Researcher: The site on this BrnT family toxin mixes exposed hydrophobic side chains with charged residues and open stretches of backbone. How does an antibody cover the greasy parts while satisfying the polar groups beside them?

The target sequence is: MKRQSDFEWDSEKDKSNQKKHGVSFALAQLAFLDEHRVILEDLEHSRDEKRYYCLGRIADGIMTVRFTYRQDKIKIIGAGYWRKGKQIYERENKIHG

The starting antibody Fv is: VH: QVQLVQSGAEVKKPGASVKVSCKASGYTFTSYGINWMRQAPGQGLEWMGWIDPRNGSTTYADKFQGRVTFTLDTSISTAYMELSRLRSDDTAVYYCARGFVLLAGQVILKWGQGTLVTVSS VL: DVVMTQSPLSLPVTLGQPASISCRSSQSLLNSDGLTYLHWYLQKPGQSPQLLIYLAPYEGWGVPDRFSGSGSGTDFTLKISRVEAEDVGVYYCMQSLQYPLTFGQGTKLEIK

A model of the two together, with the target as the first chain:
């Protein structure tokens, strides 16, 4: 490929995430395609390296994607369809229905 | 709201060049690829290539290699396509489109309104 | 190059009835990452193309629920459960797994 992706991840973490949460990091990329995505800093886990959540719609659900910025790339470190992330997404987008 | 606004229609003679601009707004210009397509009158869509605004890297479809050049001016969020040595069968509507770049491929998203380039003697 | 073949090329339909468009690729569009790099676009008369389905079967934003994409590997289908007047135009499938990116020939949908 002539261009490197805007995304990267650890393949072992991806495999673990698939086992634990049933989602791949390849799928998690799609949360960033949502024009209404919500990006939040994870203040509880941002110590030496800032960590973030991307909340984005994928199919019928709102996926929560945990990530960091590495050399202008998005490094995905976790993903799942979590109730709190969905609630925040809907509140921030003022979705009624 | 994402917008891609292209320059106006052009009429050219065979052998000339044309440069079409594509001004982007409503998103971070360097976070998405810019693809170029064309559509001859009454015909289907044809991909010409793309440019990565982050580093200026270009990929051209083989058919256009050597005749097409993609460039950028990131200070004004604008992409350019220049096609040289025009022929009458280059008559087409030319489109720019925003691309979401994944690890293994792209999704082409919002398209510009198109620019008619007519090549006639 | 990956060849994309659509059928039918012309599709007259009655308002309110379902419609189905087939797309076949000369190579599998299912990547090892589990994603299928097949997309559908609608070009309404006088307009630029707009995204309907991306990485089949995912629906684009703001796309009515009556549109759905299905298929895997090399055979894909776009379905419209109930055709409306605003659905008139040319439908294209497109693959983005391999360079050059390639489109099907288009399917012109008309209300009869």
């Amino acid at each position: 490929m002539k261009r490197q992706s805007d995304f990267e991840w650890d393949s072992e973490k991806d495999k673990s995430n698939q086992k634990k949460h049933g989602v791949s990091f390849a799928l998690a990329q799609l949360a960033f395609l949502d024009e209404h995505r919500v990006i939040l800093e994870d203040l509880e886990h941002s110590r030496d390296e800032k960590r973030y959540y991307c909340l984005g719609r994928i199919a019928d659900g709102i996926m929560t994607v945990r990530f960091t910025y590495r050399q202008d790339k998005i490094k995905i470190i976790g993903a799942g369809y979590w109730r709190k992330g969905k609630q925040i997404y809907e509140r921030e987008n003022k979705i009624h229905g | 709201q994402v917008q891609l606004v292209q320059s106006g229609a052009e009429v050219k003679k065979p052998g000339a060049s044309v440069k079409v601009s594509c001004k982007a707004s409503g998103y971070t210009f360097t976070s998405y690829g810019i693809n170029w397509m064309r559509q001859a009158p009454g015909q289907g869509l044809e991909w010409m290539g793309w440019i990565d605004p982050r580093n200026g890297s270009t990929t051209y479809a083989d058919k256009f290699q050597g005749r097409v050049t993609f460039t950028l001016d990131t200070s004004i969020s604008t992409a350019y396509m220049e096609l040289s040595r025009l022929r009458s069968d280059d008559t087409a509507v030319y489109y720019c489109a925003r691309g979401f770049v994944l690890l293994a491929g792209q999704v082409i998203l919002k398209w510009g309104q198109g620019t008619l380039v007519t090549v006639s003697s | 190059d990956v060849v994309m073949t659509q059928s039918p090329l012309s599709l007259p339909v009655t308002l309110g009835q379902p419609a189905s468009i087939s797309c076949r690729s000369s190579q599998s569009l299912l990547n090892s990452d589990g994603l299928t790099y097949l997309h559908w676009y609608l070009q309404k008369p006088g307009q630029s193309p707009q995204l309907l389905i991306y990485l089949a079967p995912y629906e684009g934003w703001g796309v009515p629920d009556r549109f759905s994409g299905s298929g895997s590997g090399t055979d894909f289908t776009l379905k419209i459960s109930r055709v409306e007047a605003e659905d008139v135009g040319v439908y294209y499938c497109m693959q983005s797994l391999q360079y050059p990116l390639t489109f099907g020939q288009g399917t012109k949908l008309e209300i009869k």

Modeller: We can compare replacements step by step, each against the parent sequence, meaning the best design so far. However plausible they seem, all structures and binding effects here are predicted, not measured. Residues are numbered sequentially along each chain, without an antibody numbering scheme.

Researcher: What does light-chain L55D do?

Modeller: This CDR-L2 leucine rests against target L30. Predicted affinity is essentially unchanged, so the parent sequence stays. The aspartate only grazes L30. Elsewhere, heavy-chain Y32 and V107 gain contacts with target R37 and L33 respectively, while heavy-chain F100 loses target Q29. These shifts may balance out, or the leucine may contribute little.

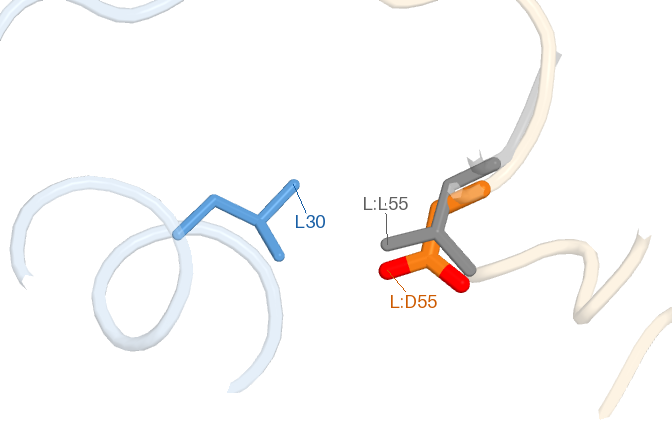
Light-chain L55D beside target L30, with the old side chain gray, the new one orange and target residues blue. In every panel, a dashed line is a polar contact in that particular model; the text counts only contacts that most of the models share.

Researcher: And light-chain L35F?

Modeller: The leucine, in CDR-L1, lies against target A26 and L27. The variant is about as likely to bind, by the model, and is not kept. Phenylalanine also reaches target L30, and light-chain W61 picks up target R57, but light-chain D33 loses target A26 and heavy-chain F100 loses target Q29. The gains and losses seem to cancel.

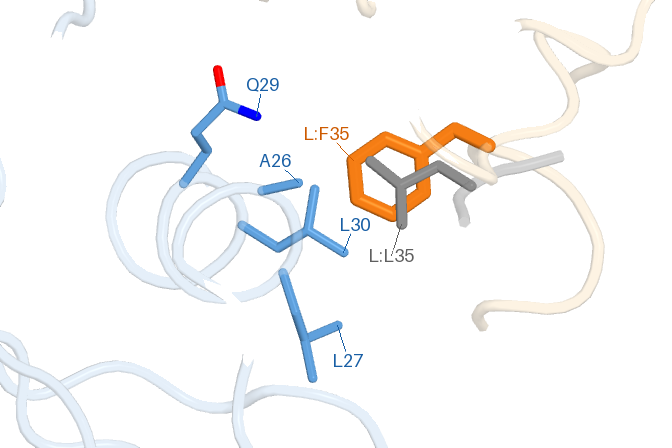
Light-chain L35F with target A26, L27, Q29 and L30.

Researcher: What about light-chain Y54W?

Modeller: This framework tyrosine covers target L30 and L33. With tryptophan, the design is expected to be a weaker binder, so tyrosine stays. The larger ring touches the same leucines, and the contacts alone do not explain the decline.

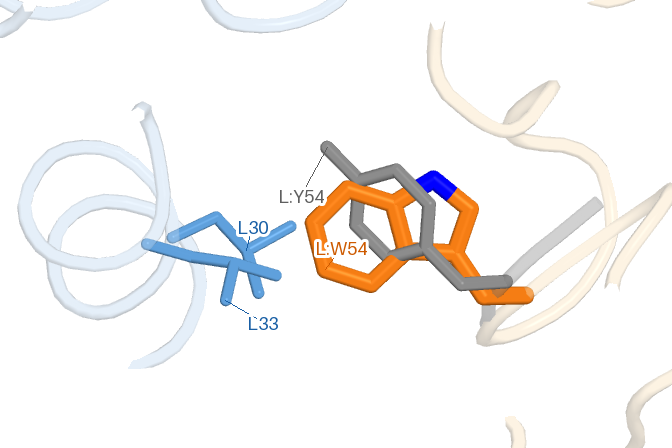
Light-chain Y54W with target L30 and L33.

Researcher: How does heavy-chain S31Y fare?

Modeller: The CDR-H1 serine just brushes target D6. Predicted affinity holds level, and the parent sequence is retained. Tyrosine finds no lasting partner on the target, which suggests that this position is too peripheral for the added ring to matter.

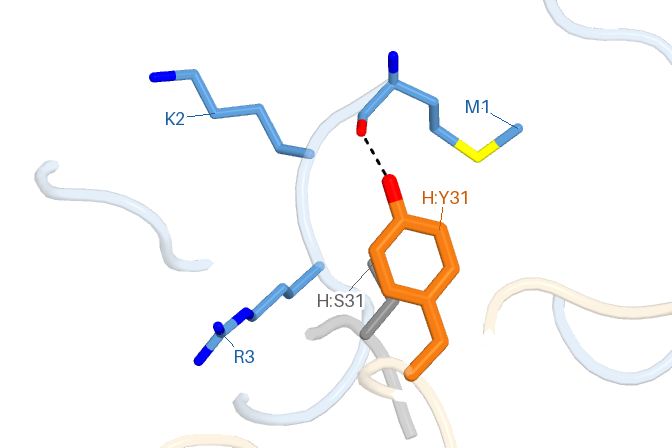
Heavy-chain S31Y with target M1, K2 and R3.

Researcher: What happens with light-chain L35W?

Modeller: This replaces the leucine that meets target A26 and L27. The variant is far less likely to bind, by the model, and is dropped. No reliable bound arrangement emerges, so there are no new contacts to interpret. Since phenylalanine is tolerated, the bulkier indole may exceed the room available.

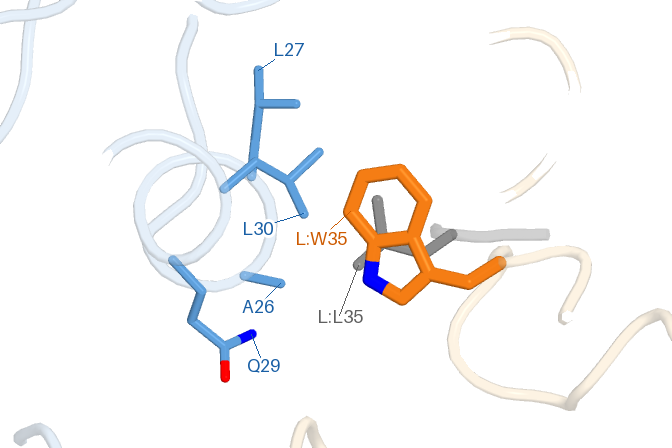
Light-chain L35W with target A26, L27, Q29 and L30.

Researcher: And heavy-chain L103V?

Modeller: This CDR-H3 leucine touches target S5 and W9, and its backbone hydrogen-bonds to target S5 and Q29. Predicted affinity increases, and the variant becomes the parent sequence. Valine nestles against target F7 and W9, keeping the Q29 bond but not the one to S5. Heavy-chain V101 now meets target S5, and heavy-chain R54 meets target D72. The shorter, branched side chain probably fits better against the aromatic pair.

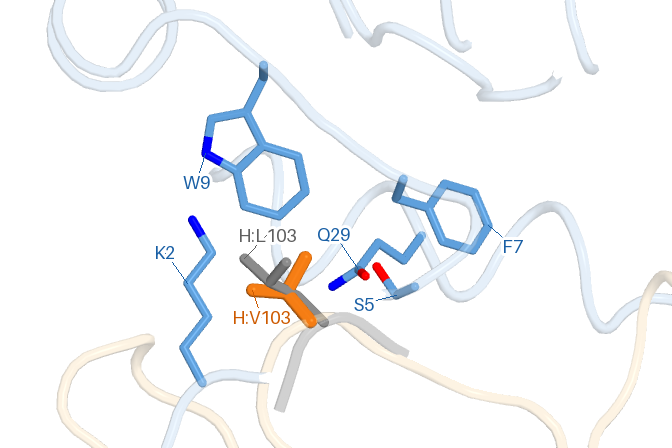
Heavy-chain L103V with target K2, S5, F7, W9 and Q29.

Researcher: What does heavy-chain F100Y do?

Modeller: The phenylalanine, also in CDR-H3, sits among target F7, Q29, F32 and L33. This design is expected to be a weaker binder and is set aside. Tyrosine retains the hydrophobic neighbours but loses Q29. Its hydroxyl may pay the cost of leaving water without gaining a hydrogen bond to the target.

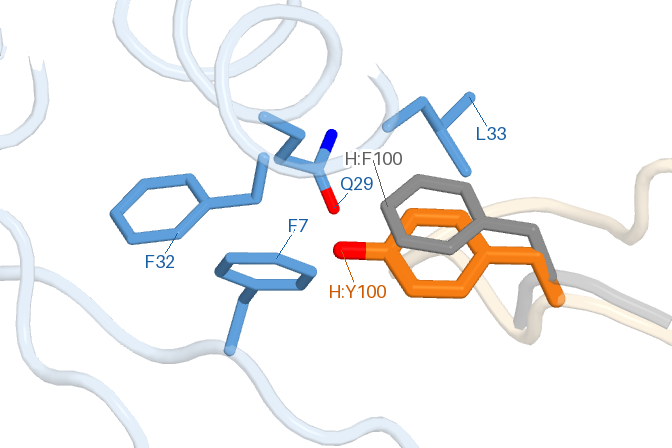
Heavy-chain F100Y with target F7, Q29, F32 and L33.

Researcher: How about light-chain Y58T?

Modeller: This CDR-L2 tyrosine spans target L27, L30, I58 and A59. Predicted affinity decreases, so the replacement is not carried forward. Threonine makes no persistent contact, and heavy-chain R54 also stops resting on target D72. The small side chain apparently cannot reach the hydrophobic surface that the ring covers.

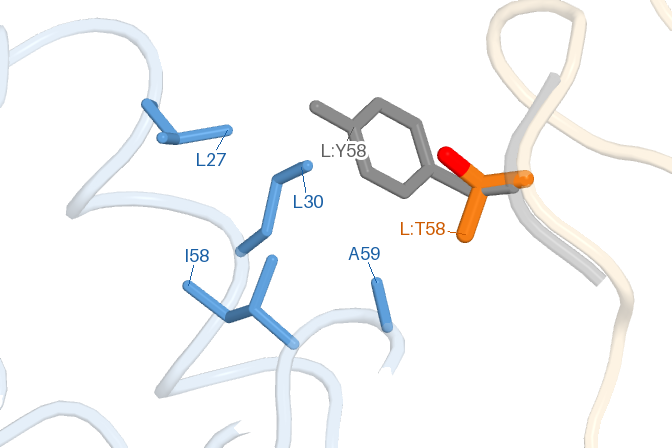
Light-chain Y58T with target L27, L30, I58 and A59.

Researcher: What does light-chain L35W do with heavy-chain V103 in place?

Modeller: In this parent sequence, the leucine contacts target A26. Predicted affinity decreases sharply, and leucine stays. Again the complex has no trustworthy predicted structure, consistent with a local size limit that the heavy-chain replacement does not relieve.

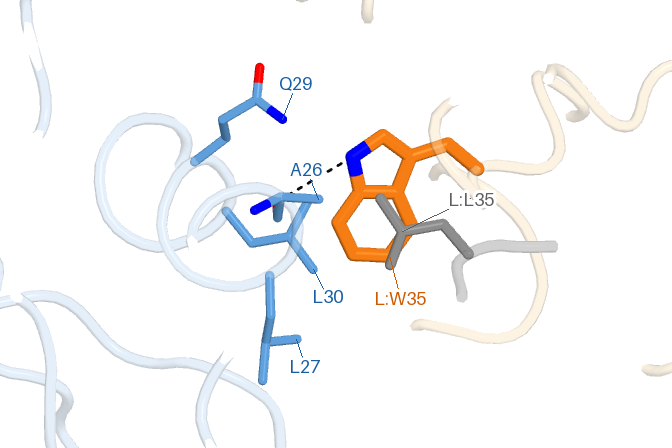
Light-chain L35W shown with target A26, L27, Q29 and L30.

Researcher: And heavy-chain V103F?

Modeller: The valine lies against target F7 and W9, with a backbone hydrogen bond to target Q29. By the model, the variant is less likely to bind, so valine remains. Phenylalanine keeps W9 and the Q29 bond but loses F7, while heavy-chain R54 loses its packing and hydrogen bond with target D72. With valine ahead of both leucine and phenylalanine, this spot seems to prefer a compact side chain.

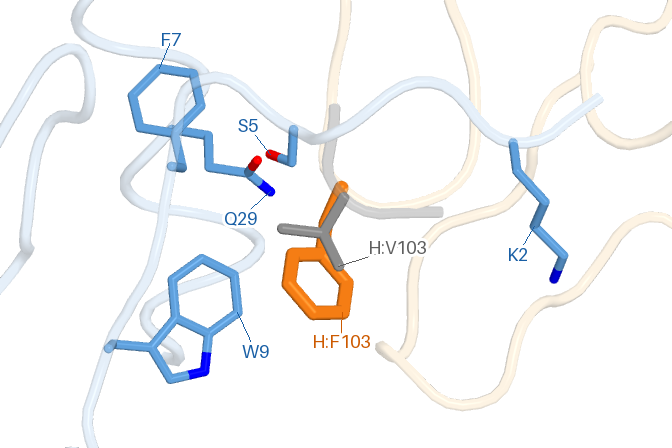
Heavy-chain V103F with target K2, S5, F7, W9 and Q29.

Researcher: What happens with light-chain Y54R?

Modeller: This is the tyrosine over target L30 and L33. A weaker binder is expected, and the parent sequence stands. Arginine touches only L33, and its charge probably suits these leucines poorly. Tryptophan also falls short, so tyrosine's particular shape may matter as well as its lack of charge.

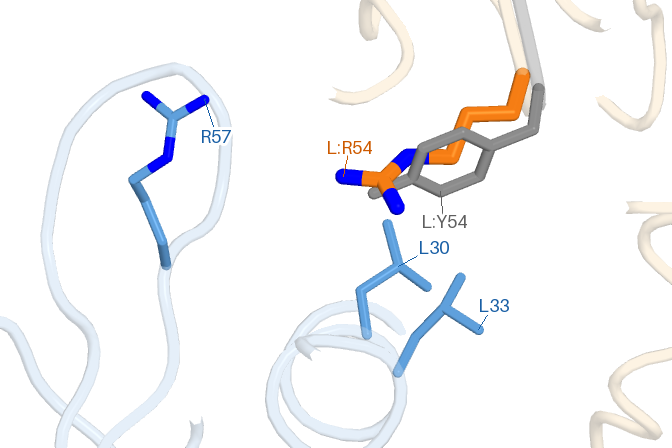
Light-chain Y54R with target L30, L33 and R57.

Researcher: How does heavy-chain D52N fare?

Modeller: The CDR-H2 aspartate makes only glancing contact with target Q4. The variant is more likely to bind, by the model, and becomes the parent sequence. Asparagine also just skims Q4, but heavy-chain S57 gains a hydrogen bond to that residue. Meanwhile, heavy-chain R54 loses its bond to the target D72 backbone, and light-chain Y58 and W61 lose packing on target L27 and D34 respectively. These contacts do not clearly explain the gain, though removing a negative charge near target D6 might help.

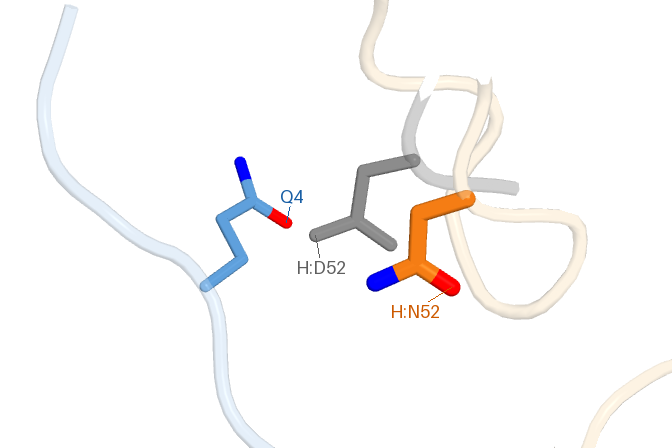
Heavy-chain D52N with target Q4.

Researcher: What about light-chain L97D?

Modeller: This CDR-L3 leucine hydrogen-bonds through its backbone to target R3. Predicted affinity stays about the same, and the replacement is not adopted. Aspartate forms no stable contact, despite the opposite charge on R3, while light-chain W61 regains its packing on target D34. The lost bond appears dispensable.

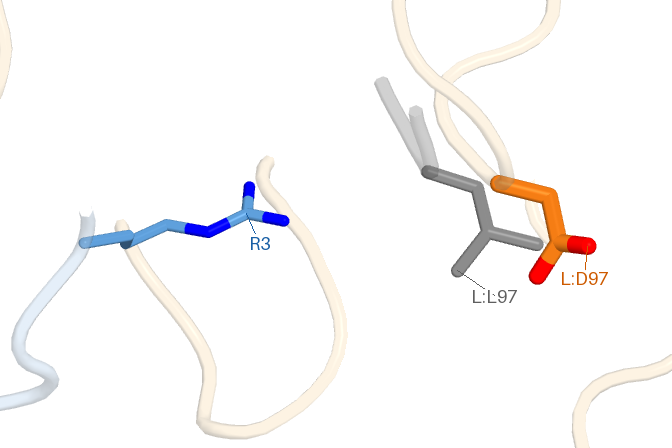
Light-chain L97D with target R3.

Researcher: And heavy-chain Y32F?

Modeller: The CDR-H1 tyrosine lightly touches target F32 and R37. The design is expected to bind about equally well, leaving the parent sequence in place. The new phenylalanine has no consistent target contact, so the hydroxyl seems to add little in this background.

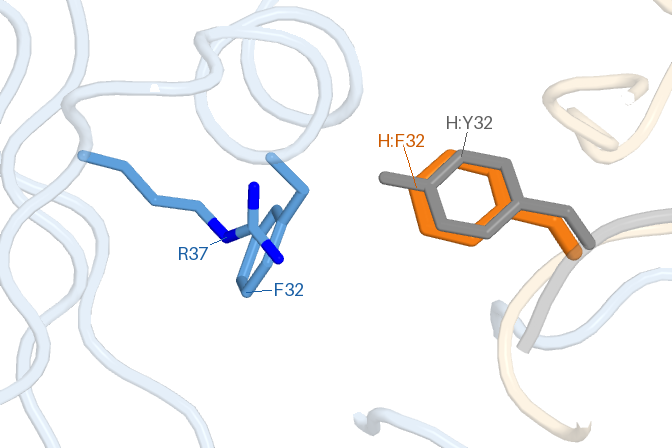
Heavy-chain Y32F with target F32 and R37.

Researcher: What does heavy-chain G105N do?

Modeller: This CDR-H3 glycine is at the edge of contact with target R3. The variant is expected to be a much weaker binder and is discarded. It cannot be placed on the target with confidence, so any explanation is tentative. Glycine may permit a loop shape or a close approach that asparagine prevents.

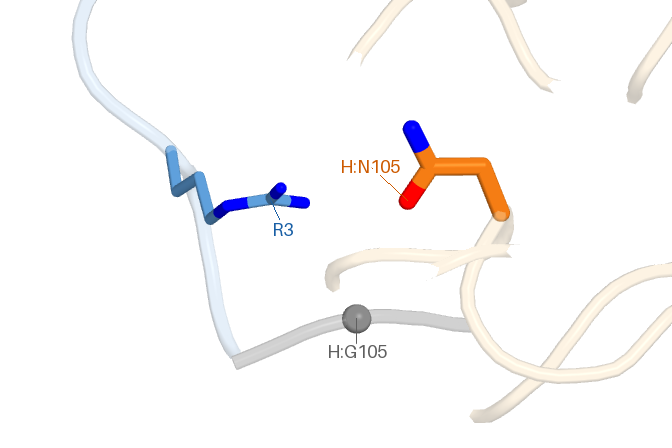
Heavy-chain G105N laid onto the parent sequence's pose, with target R3.

Researcher: How about heavy-chain F100R?

Modeller: The phenylalanine still contacts target F7, Q29, F32 and L33. Predicted affinity increases at this step, and the replacement is kept. Arginine retains F7 and L33, and both lies against target D6 and forms a salt bridge with it. The heavy-chain V101 backbone gains hydrogen bonds to D6, and heavy-chain Y32 bonds to target R37.

There are costs: the arginine sits near the like charge of R37, heavy-chain L109 leaves target L33, and heavy-chain A104 and light-chain L97 lose backbone bonds to target R3. The network around D6 probably outweighs these. Unlike tyrosine here, arginine finds a partner for its polar tip.

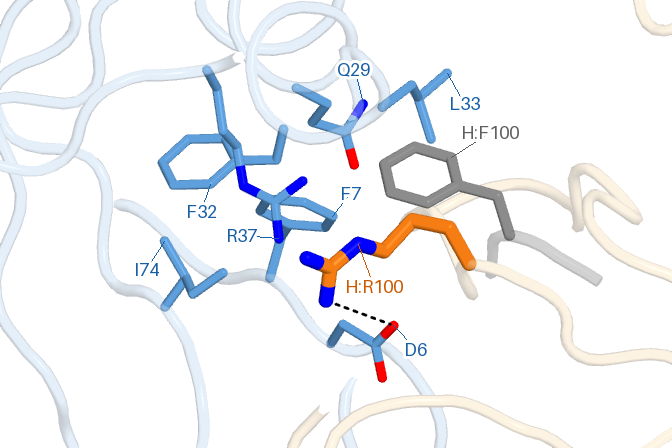
Heavy-chain F100R with target D6, F7, Q29, F32, L33, R37 and I74.

Researcher: Which design comes out best overall?

Modeller: The one carrying heavy-chain D52N+F100R+L103V, with the light chain unchanged. It is expected to be a much stronger binder than the start, and its interface is predicted with confidence.

Its sequence is: VH: QVQLVQSGAEVKKPGASVKVSCKASGYTFTSYGINWMRQAPGQGLEWMGWINPRNGSTTYADKFQGRVTFTLDTSISTAYMELSRLRSDDTAVYYCARGRVLVAGQVILKWGQGTLVTVSS VL: DVVMTQSPLSLPVTLGQPASISCRSSQSLLNSDGLTYLHWYLQKPGQSPQLLIYLAPYEGWGVPDRFSGSGSGTDFTLKISRVEAEDVGVYYCMQSLQYPLTFGQGTKLEIK

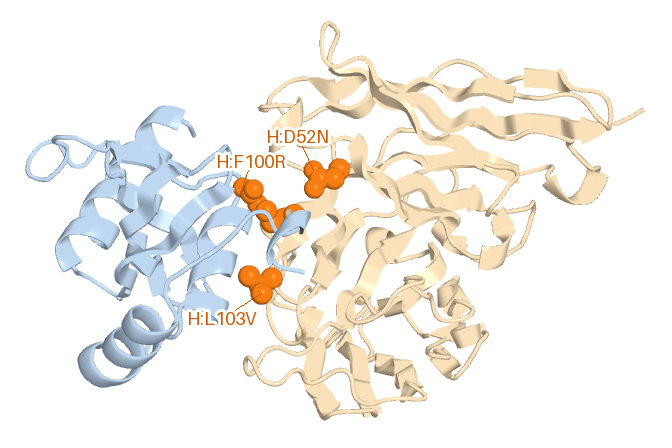
The whole final complex, with the target pale blue, the binder pale orange and the side chains that differ from the start as orange spheres.

Researcher: So what does this target want from a binder?

Modeller: The predictions favor polar partners for the target's N-terminal stretch and hydrophobic cover for the nearby helix. Heavy-chain R54 and R100 pair with target D6, while the backbones of heavy-chain V101 and V103 hydrogen-bond along target S5 and D6. Neutral asparagine is preferred to aspartate at heavy-chain 52, beside target Q4, and compact valine suits heavy-chain 103, against target F7 and W9.

Around target L30 and L33, they favor keeping tyrosine at light-chain 54 and 58. Light-chain 35 accepts leucine or phenylalanine. Light-chain W61 adds contacts with target L33 and D34, though no step tests it. The replacements at heavy-chain 31 and 32 and light-chain 55 and 97 make little predicted difference.

The predictions argue against tyrosine at heavy-chain 100, larger hydrophobic residues at heavy-chain 103, tryptophan or arginine at light-chain 54, and threonine at light-chain 58. Above all, they favor keeping tryptophan out of light-chain 35 and leaving glycine, rather than asparagine, at heavy-chain 105.